Variants of a minibinder against UreE

An isoleucine on a strand of the target offered a branched, nonpolar side chain at a site otherwise dotted with charges. The target was the urease accessory protein UreE from Nevskiaceae, possibly a single domain of it, and the binder was a helical protein of 72 residues.

Target sequence: MLRLTTVADARDVRCAPRELVLSFAERSRSRLRSVLDDGTDVGVLLPRGTVLRGGDLLRAETGEVVRVRAAIEPLYRVTAREDDADPRFSLLRAAYHLGNRHVPLMLAPQALHLEQDPVLREMLQRLGLIVAECVAPFEPESGAYGGGHRHDHDAQGGSLGEQLSREAHARRAVDLSTLQFHR

Starting binder: VASREELISQNKALIAKAKAMARRLKSGEDRRRGLAAADEIERKSNSGEDDPLATGRKLARLLRELQEIAAR

A model of the two together, with the target as the first chain:
Amino acid sequence: MLRLTTVADARDVRCAPRELVLSFAERSRSRLRSVLDDGTDVGVLLPRGTVLRGGDLLRAETGEVVRVRAAIEPLYRVTAREDDADPRFSLLRAAYHLGNRHVPLMLAPQALHLEQDPVLREMLQRLGLIVAECVAPFEPESGAYGGGHRHDHDAQGGSLGEQLSREAHARRAVDLSTLQFHR
Amino acid sequence: VASREELISQNKALIAKAKAMARRLKSGEDRRRGLAAADEIERKSNSGEDDPLATGRKLARLLRELQEIAAR
């Protein structure tokens, strides 16, 4: 088993590294067992609170460098209706409510992305928003108080959003599920 | 946003990942069940019975299950 224990620097890459495809739930774990694209068995052992992003480099105990790739996952893409009088405000209000619920969000200029949850879909539709299914790599915003950053432990003490996010990931770890097609 | 081709490519990698993880399980029963599940997902994908989206959803469920078993 190849043991991946430290973060590597881009300067350490000598040739095209083997890749490790991980969901957001997997990238948020400090310890996990997985496999590379070629079927090689790997163990990831990182400090607690580390969140990996696509493109991150991990060093094995053998010295080999492996690149993390964010898995394509089923998401909701949330947009304003075409007839919305103030589409930016509608999305801002949605982001506020989702943030209050500690929902991990991936932000785009005219859309919000989140993991699929029928209850949240209903809430967003009641706010007048369009909720569509899509597939994409999921790299949500880190928490404003740290904790969600791969290398950042400067969260203000006792960040509730960080704590709830960790508990949600531990219970509901969304594995490498994928939905097709851009929309 | 991922293309159909990207999803198909990922599904092939995830099938291989599921089989490799299943072979490494401690229990012979868990190994057999995990491999059979991965083989069935692959069969339905190859026959066209499941489209790439359905295949991906099944793989996500199987991989999560295999990860939980492996952590015991």

In the starting model, binder A2 formed a backbone hydrogen bond with target V135. Along helix 1, Q10 lay against target A71 and I72, while K17 and R24 formed salt bridges with target E26 and D41, respectively. From helix 3, R57 paired with target E133, and Q67 hydrogen-bonded to the backbone of target R33.

Binding was never measured, and every structure and outcome here came from computation. Each mutant was made from, and compared with, the best design so far, called the template. Residues belong to the binder unless marked as the target's.

1. Upon A60→L, the complex was predicted to form more readily. The alanine on helix 3 had made no lasting contact, whereas leucine rested against target E73 in a shifted pose. The longer nonpolar side chain probably filled a gap that a methyl group could not span. This mutant became the template.

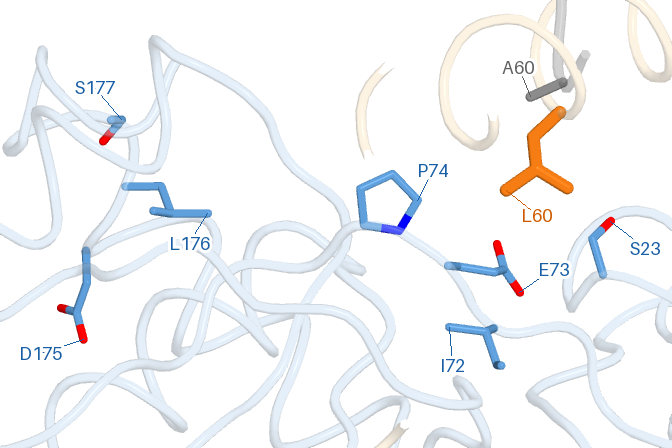
A60→L, with the old side chain in gray, the new one in orange, and target residues including I72, E73 and P74 in blue. These views use one predicted model apiece and draw its polar contacts as dashes; a bond that most other predictions lack is treated as absent in the text.

2. L7→W with Q10→V left the design a far weaker binder in the prediction. Both original helix 1 residues had leaned on target I72, and Q10 had also hydrogen-bonded to its backbone. The mutant could not be placed reliably. Valine's side chain cannot make that bond and tryptophan may have been too bulky, but the effects were not separable.

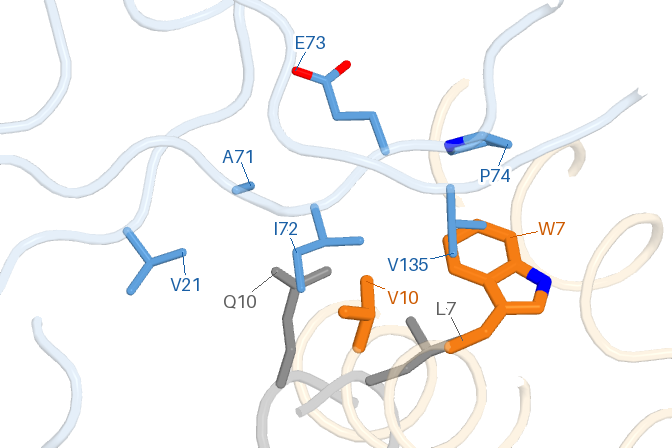
L7→W and Q10→V beside target V21, A71, I72 and V135.

3. According to the prediction, the Q10→K mutant bound far worse than the template. No dependable arrangement of the complex emerged. Lysine replaced a neutral amide, able to both donate and accept hydrogen bonds, with a charged tip that presumably fitted poorly against target A71 and I72.

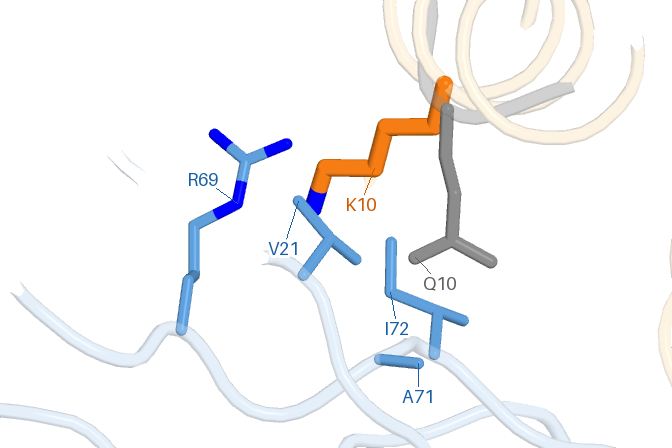
Q10→K, laid onto the template's pose, with target V21, R69, A71 and I72.

4. Upon R57→M, the modelled complex formed about as readily as before. Methionine gave up the salt bridge to target E133, stayed against target P74 and reached target V135. As the binder shifted, Q10 and A13 met target V21, while L60 left target E73. Gains and losses may have cancelled, and the change was not kept.

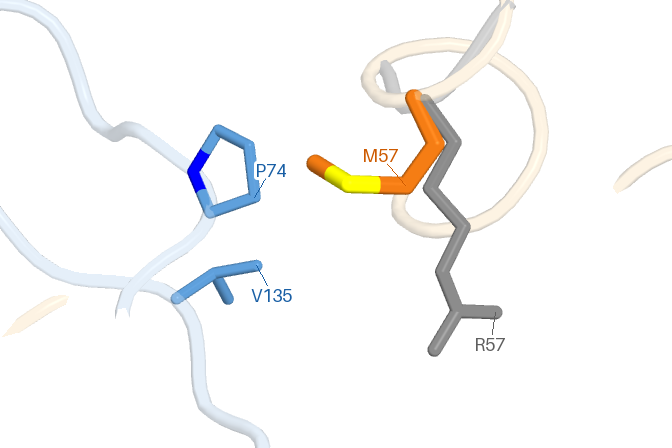
R57→M near target P74 and V135, with the old binder laid onto the new pose.

5. A16→I with R24→W made the design a far stronger predicted binder. A16 had no steady partner, and isoleucine only grazed target V35, D37 and G39. R24 had paired with target D41 but sat near the like charge of target R33; in a shifted pose, tryptophan spread across target R33, S34, V35 and D41. Relief of repulsion and added nonpolar surface were plausible causes, though neither change could be credited alone. Both entered the template.

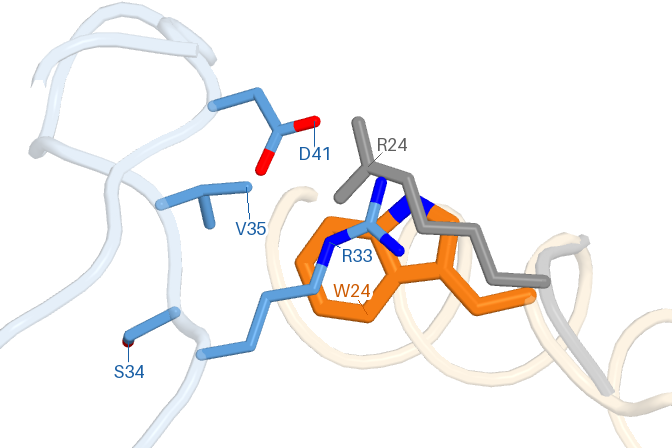
R24→W with target R33, S34, V35 and D41, the old binder laid onto the new pose.

6. The K17→V mutant was predicted to bind far worse than the template. Lysine had formed a salt bridge with target E26, hydrogen-bonded to target S34 and the backbone of target V21, and lain along target V35. With valine, the binder's placement became uncertain. This polar spot apparently needed the reach and charged amine that valine lacks.

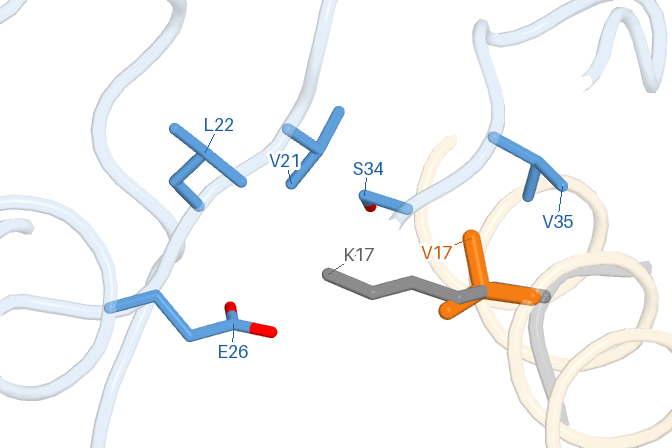
K17→V, laid onto the template's pose, among target V21, E26, S34 and V35.

7. Upon L14→A and R57→G, the computed complex formed much less readily. L14 had merely brushed target V21, R57 no longer had a steady partner, and neither replacement engaged the target in the shifted pose. These contacts did not explain so large a loss. Removing a leucine and putting flexible glycine into helix 3 might have loosened the binder's own fold.

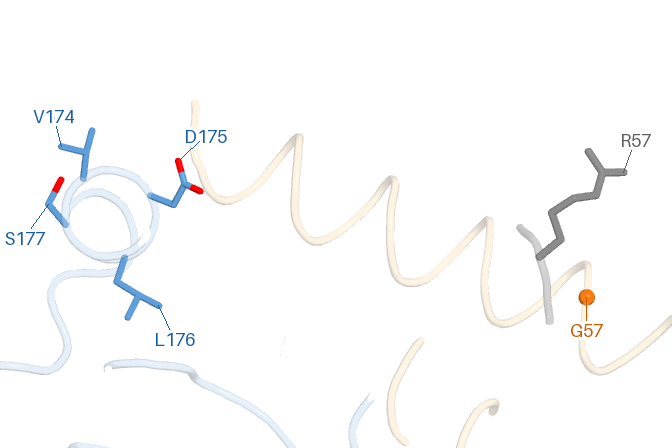
R57→G with target V174, D175, L176 and S177.

8. Q10→L with A13→N left a much weaker binder in the model. The pose moved, and leucine touched target R69 and I72 without glutamine's hydrogen bond to the backbone. Asparagine kept alanine's contact with target D37 and added target V21. The missing bond fitted the earlier losses at position 10, although crowding by asparagine could have contributed.

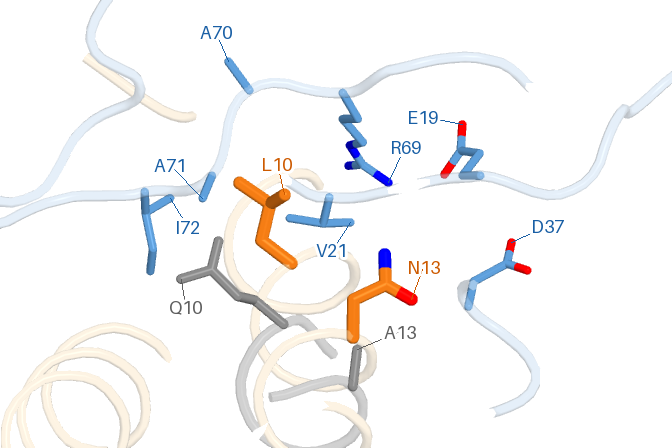
Q10→L and A13→N near target V21, D37, R69 and I72.

9. According to the prediction, the mutant carrying V1→M and R64→W bound worse than the template. Methionine reached target C134, where valine had made no lasting contact. R64 had only skimmed target V174, whereas tryptophan lay against target H169, R172 and A173 and hydrogen-bonded to the histidine. The pose shifted, and the added contacts did not account for the decline.

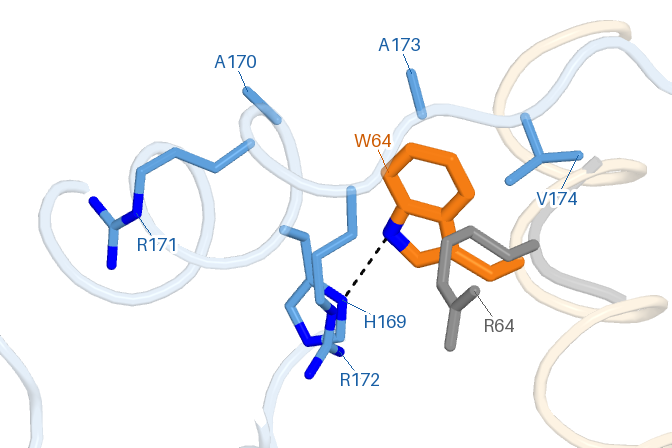
R64→W beside target H169, R172, A173 and V174.

10. Upon Q10→M, the complex was expected to form less readily. Methionine covered target V21, A71 and I72 as glutamine had, but lost the hydrogen bond to the backbone of target I72. The binder also shifted, and W24 parted from target D41. With local packing preserved, the result pointed to the amide as the valuable part of Q10.

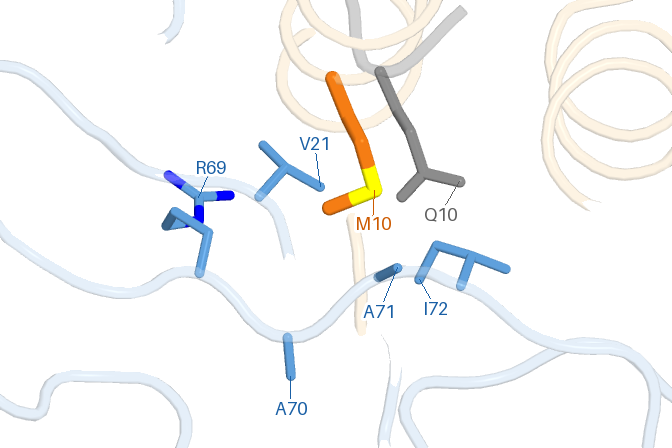
Q10→M with target V21, A71 and I72.

11. G56→A made the design a far stronger binder by prediction. Glycine had no steady contact, and the new methyl group touched target I72 and V135 only lightly. In the shifted pose, E6 formed a salt bridge and S9 a hydrogen bond with target R69, and Q10 gained a bond to the backbone of target A70. Some contacts lapsed, including that of K17 with target S34. Alanine favors helices, so it may have steadied helix 3 and helped reseat the binder. This mutant became the template.

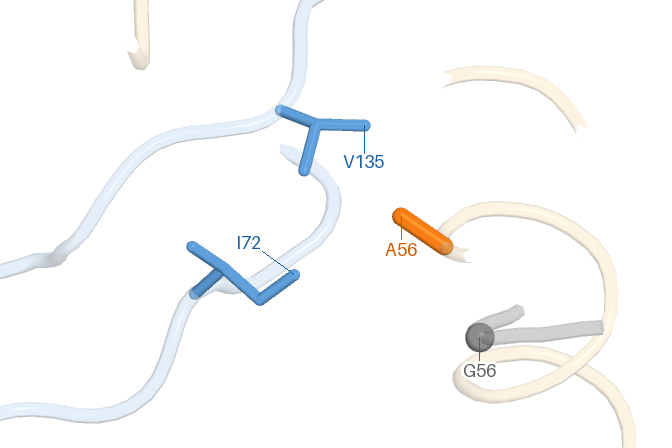
G56→A next to target I72 and V135.

12. In the prediction, the W24→R mutant bound about as well as the template. Arginine still lay against target R33, close to its like charge, but lost target S34 and V35. Tryptophan thus seemed dispensable here, suggesting that I16 mattered in mutant 5 or that the newer pose relied less on position 24. The template retained W24.

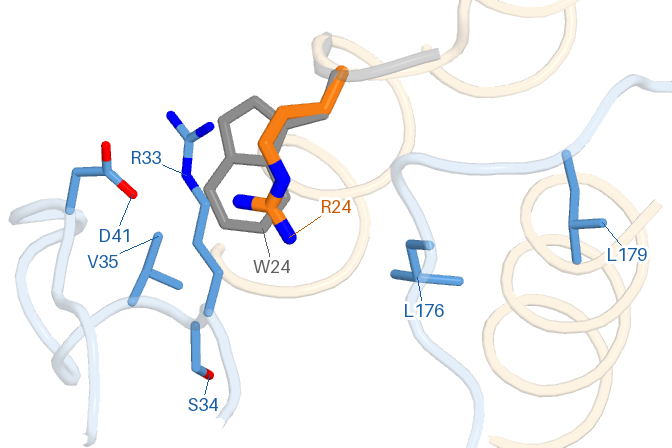
W24→R with target R33, S34, V35 and D41.

13. Upon A20→V and M21→F, the modelled complex formed about as readily. Valine sat on target V35 as alanine had, and phenylalanine reached target S34, which methionine had not. The extra bulk on helix 1 seemed to be accommodated without benefit, and neither change was kept.

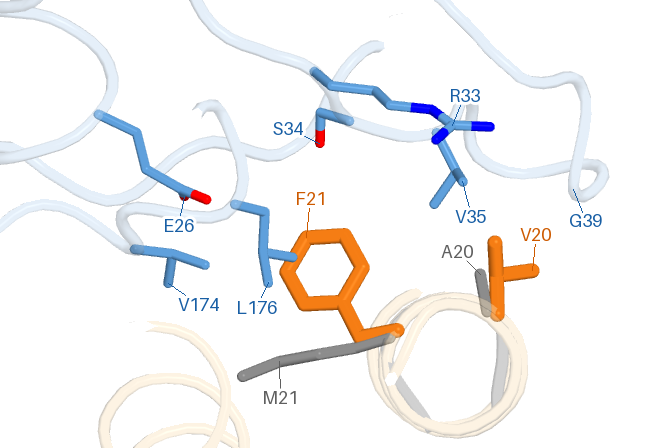
A20→V and M21→F near target E26, R33, S34 and V35.

14. V1→I left an about equally good predicted binder. Valine had rested on target C134 in this template, while isoleucine met target R77 instead. A chain end can probably trade such contacts at little cost. V1 stayed.

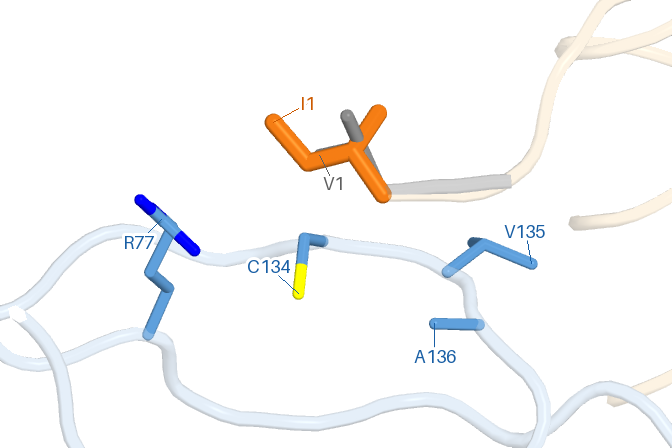
V1→I with target R77, C134, V135 and A136.

15. According to the prediction, the mutant with N46→E and Q67→R bound much like the template. Neither position, on helices 2 and 3 respectively, held a steady contact before or after. The new charges probably faced solvent, and they were not carried forward.

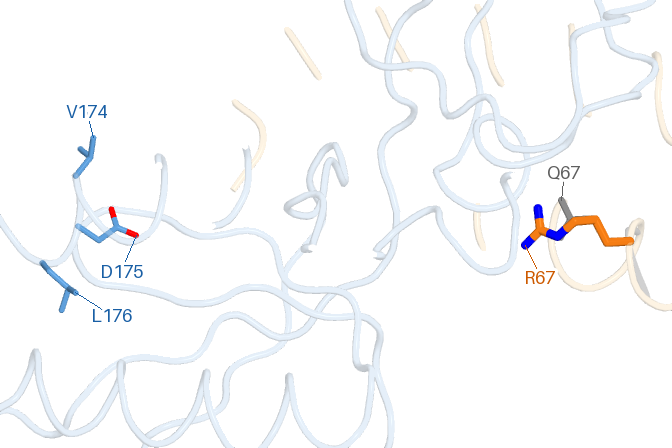
Q67→R with target V174, D175 and L176.

16. Upon E68→Y, the computed complex formed about as readily as before. Neither glutamate nor tyrosine engaged the target from this spot late in helix 3, which likely explained the indifference. The template was unchanged.

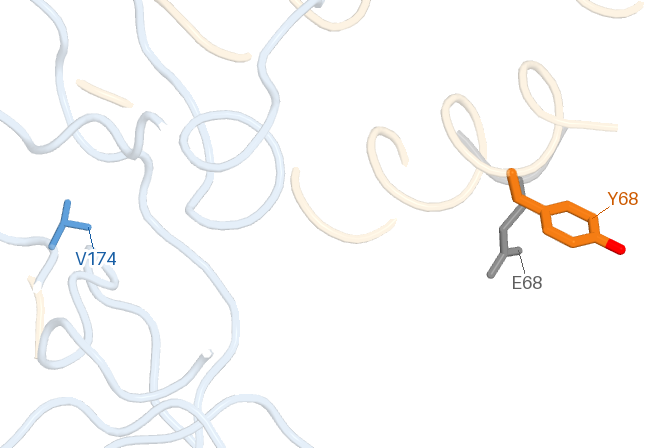
E68→Y with target V174.

17. Q67→R alone left the binder about equally good in the model. Glutamine's early bond to the backbone of target R33 had been lost with mutant 5, and arginine found no partner either. Read alongside mutant 15, this suggested that N46→E was neutral too. Q67 stayed.

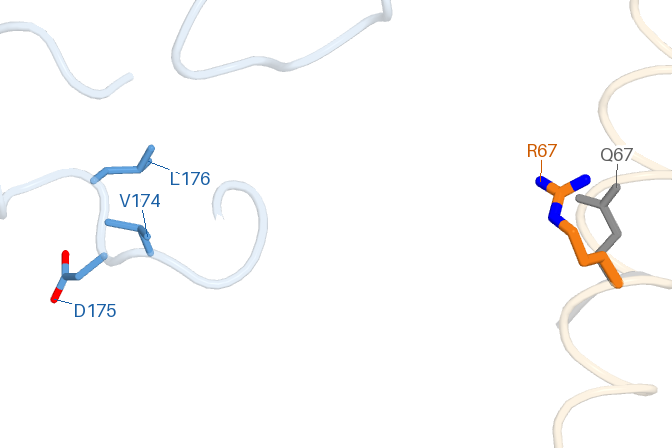
The single change Q67→R with target V174, D175 and L176.

The best design overall was mutant 11, which carried A16→I, R24→W, G56→A and A60→L. It was predicted to bind far better than the start, with a confidently modelled interface.

Final binder: VASREELISQNKALIIKAKAMARWLKSGEDRRRGLAAADEIERKSNSGEDDPLATARKLLRLLRELQEIAAR

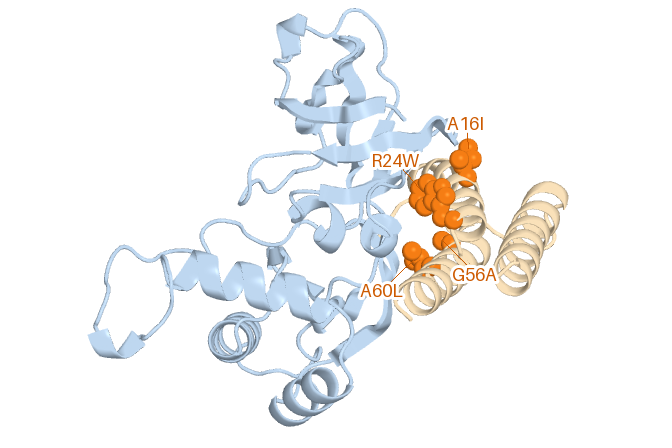
The whole final complex, with the target in pale blue, the binder in pale orange, and side chains that differ from the start as orange spheres.

The predictions favored polar anchors on helix 1: glutamine at position 10, bonded to the backbone of target A70 and I72, and lysine at 17, reaching target E26 and the backbone of target V21. Nonpolar side chains gathered nearby, with L7, L14 and L60 on target I72, and L53 and L60 on target V135. On helix 3, leucine was preferred to alanine at 60, and alanine to glycine at 56. E6 and S9 engaged target R69, and A2 paired with the backbone of target V135, though none of these was varied. I16 and W24 helped as a pair, but position 24 later accepted arginine.

The predictions argued against replacing Q10, even with a residue that packed similarly, and against a short nonpolar side chain at 17. They also disfavored L14→A combined with R57→G, and V1→M combined with R64→W. Extra bulk at 20 and 21, and the changes away from the interface at 46, 67 and 68, brought no predicted gain.